Mutating a nanobody against a Moraxella hemerythrin-like protein

The starting design is a nanobody (VHH) that sits against helices and adjoining loops of a hemerythrin-like domain-containing protein from Moraxella. All structures and binding effects here are computed, and none of these binders has been made or tested.

Target sequence: MKRHPTLQPLSRQHHLGLVIANKGKSATDDDKLIHHQALVEYLTVAIPTHFEIERTRLADVILTKLSDDKAVKLAKQMLDEHEYIESLLVNTDPSVDDVKELANALYDHIRFEERELFPIAETVLSDDELFAIYEASDENVK

Starting nanobody: QVQLQESGGGLVQAGGSLRLSCAASGNSSLLYLMGWYRQAPGKEREFVAAILDSGITNYADSVKGRFTISRDNAKNTVYLQMNSLKPEDTAVYYCASLAGAYWGQGTQVTVSS

Folding the sequences together gives this model.
Amino acid sequence: MKRHPTLQPLSRQHHLGLVIANKGKSATDDDKLIHHQALVEYLTVAIPTHFEIERTRLADVILTKLSDDKAVKLAKQMLDEHEYIESLLVNTDPSVDDVKELANALYDHIRFEERELFPIAETVLSDDELFAIYEASDENVK
Amino acid sequence: QVQLQESGGGLVQAGGSLRLSCAASGNSSLLYLMGWYRQAPGKEREFVAAILDSGITNYADSVKGRFTISRDNAKNTVYLQMNSLKPEDTAVYYCASLAGAYWGQGTQVTVSS
């Protein structure tokens, strides 16, 4: 299934996140710092940009409309998963298990957005609302 | 690049207080996640506290309830308010960004009994 053109920039950023997260799921004591640093570098860019677009242009819009119970549930799940990832990120002295937990949280979150949230968002958001997501997206992924 | 400059260290009596400052400069994404670490003589560097740009914080168990990390995003400055200081808090305190991707030069804190 082809992603709606207005969401493709966000999906391109998800691809990098999946690569980084998948590698971090296999962290060991010997390489945990390398994996943790890659996750930190990705997320400290993604949270104030990518997550913020998802919050303001996708989740808050769906919650304001309130007409589709499934879409509202998925928007709330997205916001909860963003908070969870941030709570893990602020642990800056992670064990190997902590690195794997952050990696798994990011991986599962991206899969949730791609498989469940974005398909519903494409059906419940108007063309103008979808374009606002595209417009807010980083020019280098458009 | 990121530049981090700590200040506010010194000698203090047990039970006293100090406030450390970290002046930071660099690309805003490199300053999103800030923190403090410390290293006592002969010991490994250890985590003290961290703060996200959003204000979410995390603390080492040994300092919870005594230390408070905060930030002023307009000034790009991170603070560590240290209350109820103990001799075991004696260390060089380092400001760091992105969980140790960038470090300051450190400031000495000495707590006398």
């Amino acid at each position: 299934m082809k992603r709606h053109p207005t969401l493709q920039p966000l999906s391109r950023q998800h691809h990098l996140g999946l690569v980084i997260a998948n590698k971090g799921k296999s962290a060991t004591d010997d390489d945990k710092l390398i994996h943790h640093q890659a996750l930190v570098e990705y997320l400290t860019v993604a949270i104030p940009t990518h997550f913020e677009i998802e919050r303001t242009r996708l989740a808050d819009v769906i919650l304001t409309k309130l007409s589709d119970d499934k879409a509202v549930k998925l928007a709330k799940q997205m916001l909860d998963e963003h908070e969870y990832i941030e709570s893990l990120l602020v642990n800056t002295d992670p064990s190997v298990d902590d690195v794997k937990e952050l990696a798994n949280a990011l991986y599962d979150h991206i899969r949730f957005e791609e498989r469940e949230l974005f398909p519903i968002a494409e059906t419940v958001l108007s063309d103008d609302e979808l374009f606002a997501i595209y417009e807010a997206s980083d020019e280098n992924v458009k | 690049q990121v530049q981090l400059q700590e200040s506010g260290g010194g000698l203090v009596q047990a039970g006293g207080s100090l406030r450390l400052s970290c002046a930071a400069s660099g690309n805003s994404s490199l300053l999103y996640l800030m923190g403090w670490y410390r290293q006592a003589p002969g010991k490994e560097r250890e985590f003290v506290a961290a703060i996200l740009d959003s204000g979410i914080t995390n603390y080492a168990d040994s300092v919870k309830g005594r230390f408070t990390i905060s930030r002023d995003n307009a000034k790009n400055t991170v603070y560590l308010q240290m209350n109820s200081l103990k001799p075991e808090d004696t260390a060089v305190y380092y400001c760091a960004s992105l969980a140790g991707a960038y470090w300051g030069q450190g400031t000495q804190v000495t707590v006398s009994s």

Numbering runs sequentially along each chain, not by an antibody scheme. In CDR1, Y32 lies against target T44, I47 and P48, and L33 against target L89, V90 and T92. In CDR2, L52 covers target E86, L89 and V90, while I56 and N58 also meet V90 and A50 meets T92. In CDR3, L98 contacts target V40 and T44 and makes a backbone hydrogen bond to Q37, and A99 touches target T92. From the framework, Y37 hydrogen-bonds to target T92 and F47 rests on target D93.

Each mutant is built on, and compared with, the best design so far, called the template. Mutations always refer to the nanobody.

1. What does L52→A do in CDR2? Result: Predicted affinity decreases sharply, and the starting design remains the template. Leucine spans target E86, L89 and V90, whereas the alanine mutant has no reliable pose. A methyl group is probably too small to cover this largely hydrophobic patch.

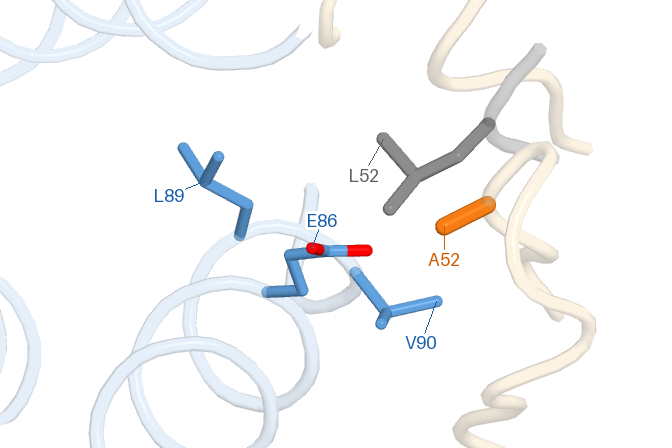
L52→A beside target E86, L89 and V90, with the old side chain gray, the new one orange and target residues blue. Throughout, dashed lines are the polar contacts of just the one model drawn; the text follows the consensus of the predictions, so the two can differ.

2. How does L98→A fare in CDR3? Result: The modelled interface improves, and this mutant becomes the template. Alanine only grazes target V40, giving up leucine's contact with T44 and the backbone hydrogen bond to Q37. Elsewhere, nanobody A99 now meets target V40, and nanobody Y32 gains a hydrogen bond to target E86. Removing bulk may let the neighboring residues settle more closely.

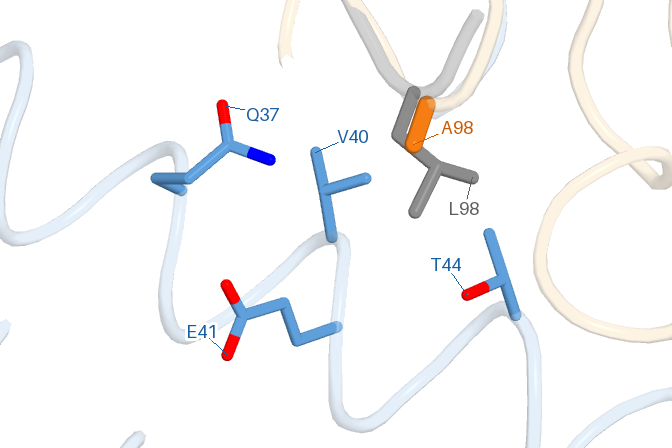
L98→A with target Q37, V40, E41 and T44.

3. What follows from S29→F in CDR1? Result: Predicted affinity is essentially unchanged, so the template stays. Serine touches target V45, and the ring extends this to P48 and T49. Nanobody A99 gains a backbone hydrogen bond to target Q37, but Y32 loses its bond to target E86. The gains and the loss may cancel.

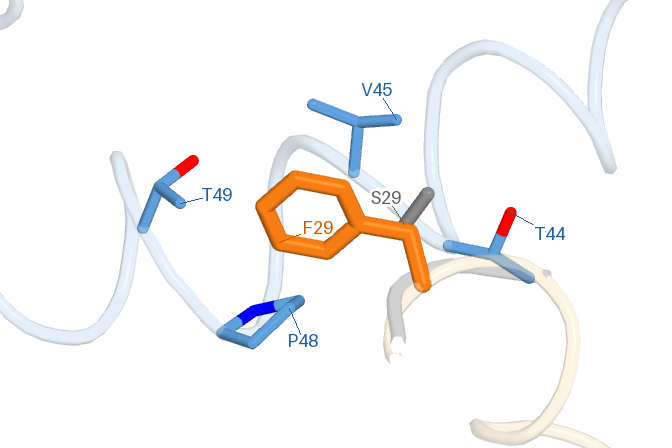
S29→F with target T44, V45, P48 and T49.

4. And S29→Y at the same position? Result: The calculation strongly disfavors it, and serine is kept. In place of serine's contact with target V45, there is no trustworthy pose to examine. Tyrosine differs from the tolerated phenylalanine only by a hydroxyl, so the contacts do not explain so large a drop.

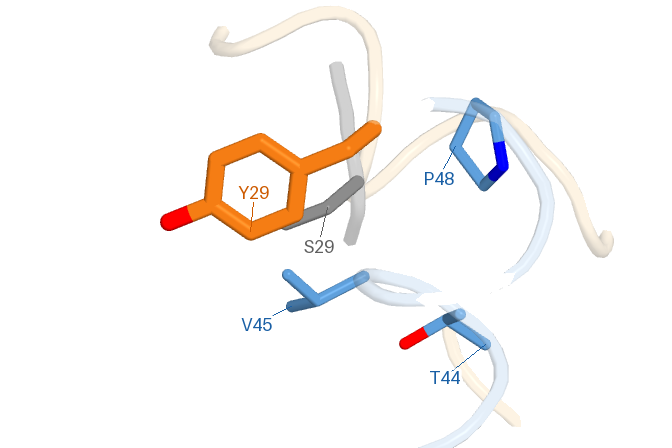
S29→Y with target T44, V45 and P48.

5. What happens with A98→Y in CDR3? Result: The modelled interface deteriorates greatly, and the mutation is dropped. Alanine sits lightly beside target V40, while the tyrosine mutant cannot be placed with confidence. Since alanine also outperforms leucine, space here appears limited.

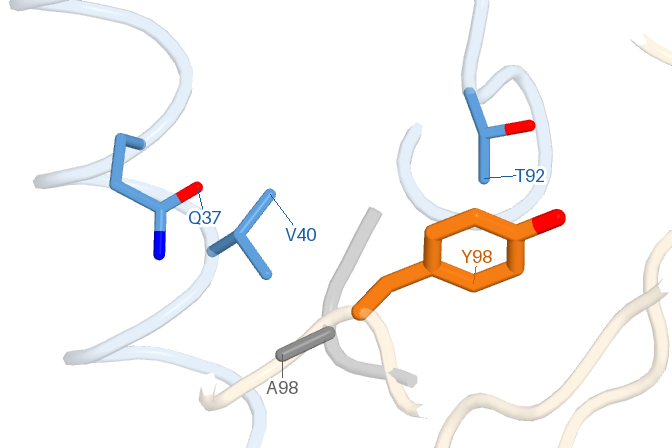
A98→Y with target Q37, V40 and T92.

6. What is the effect of Y32→I in CDR1? Result: The calculation has no clear preference, and the template keeps tyrosine. Isoleucine holds on to target T44 and P48 but loses the I47 contact and the hydrogen bond to E86. This suggests that covering T44 and P48 matters more than that bond.

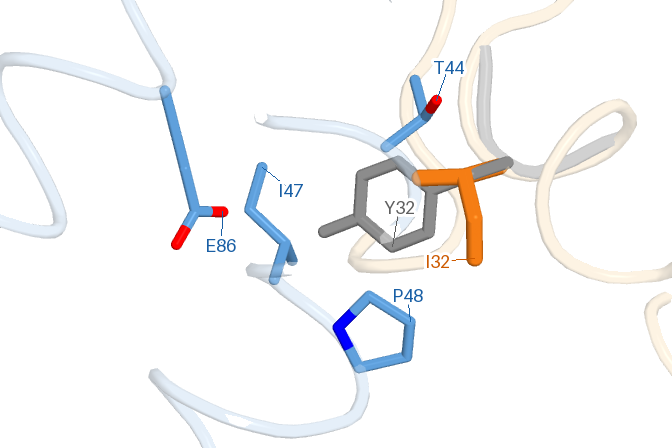
Y32→I with target T44, I47, P48 and E86.

7. How does Y32→F/S54→L compare? Result: Predicted affinity falls steeply, and neither mutation is kept. In the template, Y32 hydrogen-bonds to target E86 and S54 just brushes it, whereas the mutant has no dependable pose. Both mutations remove a hydroxyl near this acidic residue, which may be costly, but their effects cannot be separated.

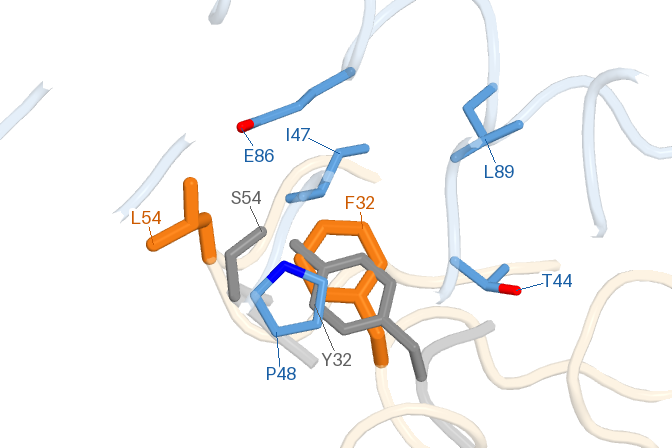
Y32→F/S54→L with target T44, I47, P48, E86 and L89.

8. What does L52→F bring to CDR2? Result: It is heavily disfavored by the calculation, so leucine stays. Leucine's fit against target E86, L89 and V90 gives way to an uncertain placement. A rigid ring may be too bulky here, despite being hydrophobic.

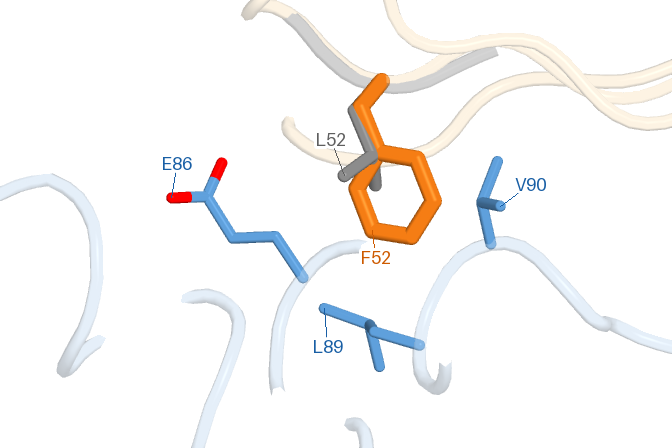
L52→F laid onto the template's pose, with target E86, L89 and V90.

9. What about L52→M? Result: The modelled interface deteriorates severely, and the template is unchanged. Methionine is close to leucine in size but longer and unbranched, and it yields no credible pose. The patch at target E86, L89 and V90 seems to select for shape as well as hydrophobicity.

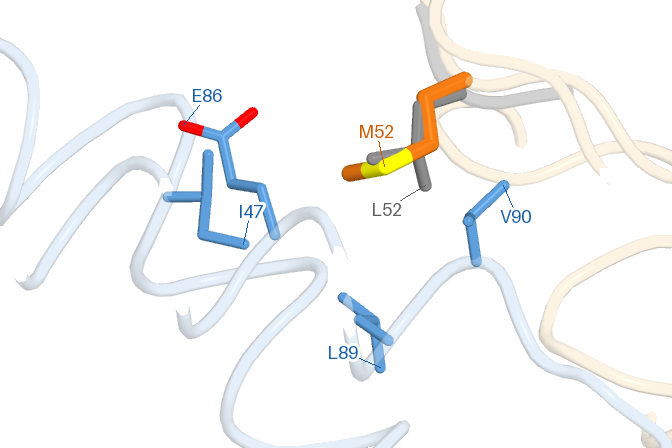
L52→M with target I47, E86, L89 and V90.

10. What comes of I56→L/N58→K in CDR2? Result: Predicted affinity increases, and both mutations join L98→A in the template. The old residues each contact only target V90. Leucine now also reaches target E86 and S87, and the long lysine side chain extends to target N91. Broader coverage around V90 plausibly helps, though neither mutation can be credited alone.

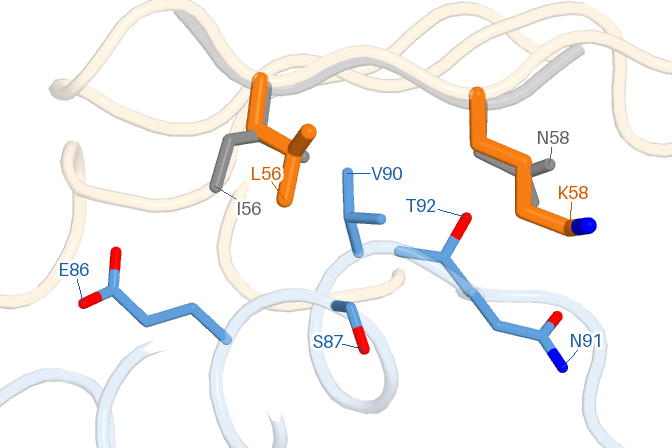
I56→L/N58→K with target E86, S87, V90, N91 and T92.

11. Where does L56→F/T57→P lead? Result: The calculation disfavors the pair, which is not carried forward. Phenylalanine keeps target S87 and V90 but loses E86, and proline, like threonine, scarcely meets V90. Either the lost contact or proline's constraint on the backbone could be responsible.

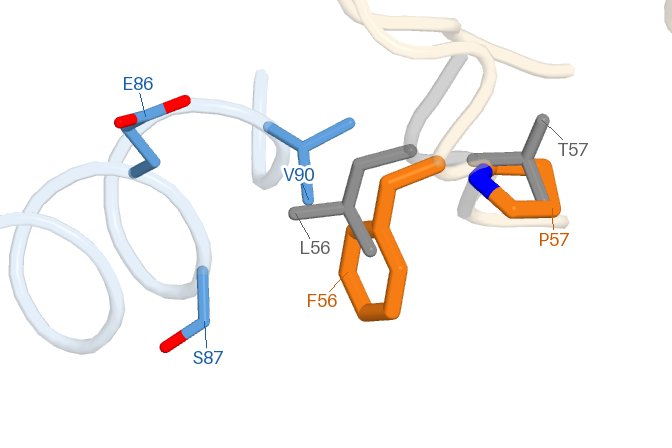
L56→F/T57→P with target E86, S87 and V90.

12. How does CDR1 respond to S29→K/Y32→P? Result: Predicted affinity decreases greatly, and the template stands. The original residues together contact target T44, V45, I47, P48 and E86, but the mutant finds no convincing pose. Proline may distort the loop, or lysine may suit the nonpolar V45 poorly; the pair does not reveal which.

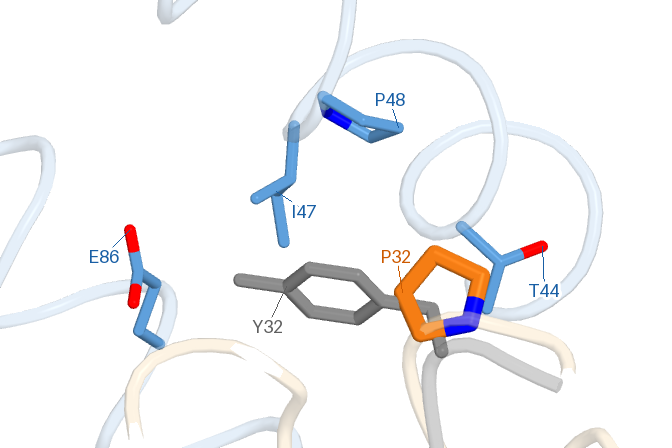
Y32→P with target T44, I47, P48 and E86.

13. What does A101→G change in CDR3? Result: The modelled interface deteriorates markedly, so alanine is retained. Both residues make only glancing contact with target Q37. However, nanobody A99 trades target T92 for T44, and nanobody S29 loses target V45. The effect looks indirect, perhaps because glycine loosens the loop.

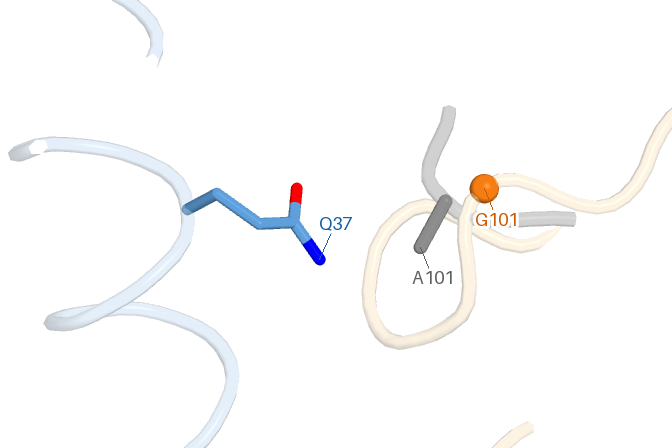
A101→G with target Q37.

14. How does S29→F behave on the present template? Result: Predicted affinity again holds about level, and serine stays. The ring once more adds target P48 and T49 to V45, and nanobody A50 picks up target V90. Extra contact in this area evidently need not improve the prediction.

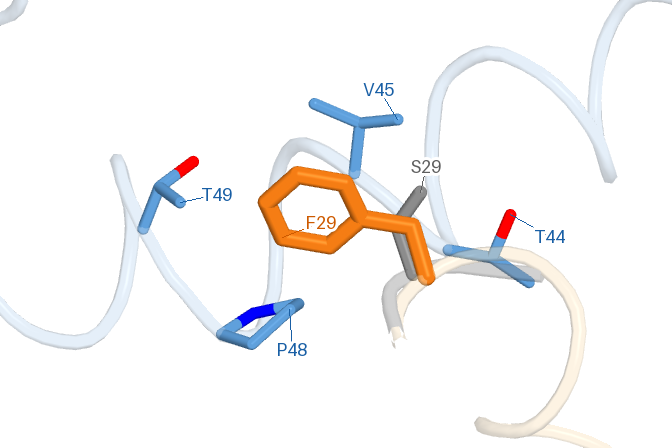
S29→F with target T44, V45, P48 and T49.

15. What is the outcome of L33→I/A50→P? Result: The pair is strongly disfavored by the calculation and is discarded. Isoleucine keeps target L89 and gains T44 but leaves V90 and T92, while proline adds target V90 to its T92 contact. Nanobody Y37 loses its hydrogen bond to the target T92 backbone, L52 loses target L89, and K58 loses target N91. Either mutation, or both, may unsettle the fit along this stretch.

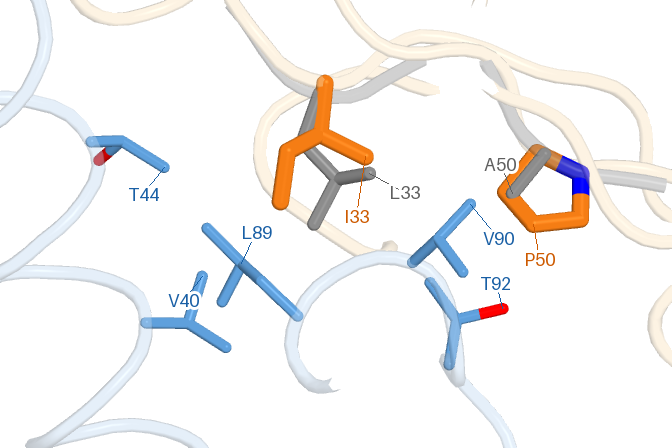
L33→I/A50→P with target V40, T44, L89, V90 and T92.

16. What does L52→V do? Result: Predicted affinity decreases, and the template keeps leucine. Valine retains target E86 and V90 but falls short of L89, and a new hydrogen bond from nanobody S54 to target E86 does not compensate. The drop is smaller than those seen for alanine, phenylalanine and methionine on earlier templates, consistent with a preference for a branched aliphatic side chain of leucine's length.

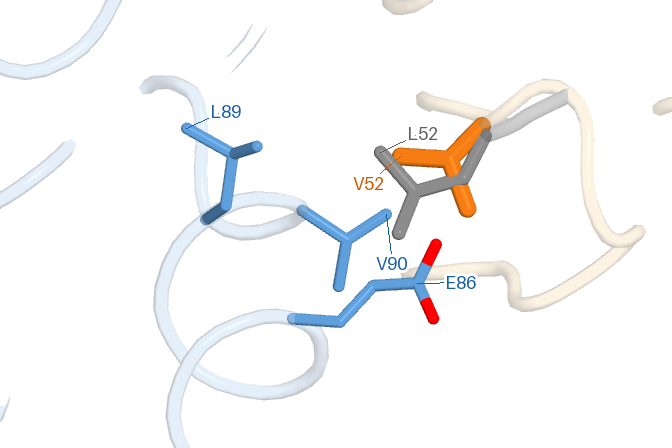
L52→V with target E86, L89 and V90.

The best design overall is mutant 10, carrying I56→L/N58→K/L98→A. The calculation favors it by a wide margin over the start and models its interface with confidence.

Final nanobody: QVQLQESGGGLVQAGGSLRLSCAASGNSSLLYLMGWYRQAPGKEREFVAAILDSGLTKYADSVKGRFTISRDNAKNTVYLQMNSLKPEDTAVYYCASAAGAYWGQGTQVTVSS

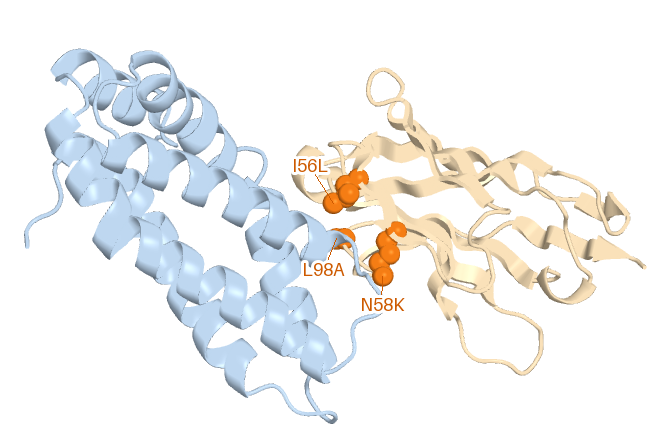
The whole final complex, with the target pale blue, the nanobody pale orange and the side chains that differ from the start as orange spheres.

The predictions favor a binder that closely covers the target from E86 to D93, especially L89, V90 and T92. Leucine suits nanobody position 52 better than any alternative tried. It is supported by L33 on the same hydrophobic patch, A50 and the hydrogen-bonding Y37 at target T92, and F47 at target D93. Nanobody L56 and K58 are favored as a pair around target V90. Over target T44 and P48, position 32 accepts tyrosine or isoleucine, and near target V40, position 98 does best with a small alanine.

The predictions argue against bulk at nanobody position 98, glycine at 101 and tyrosine at 29, where phenylalanine is merely neutral. They also disfavor every pair tried that puts proline into CDR1 or CDR2, and the pair that makes positions 32 and 54 both nonpolar beside target E86.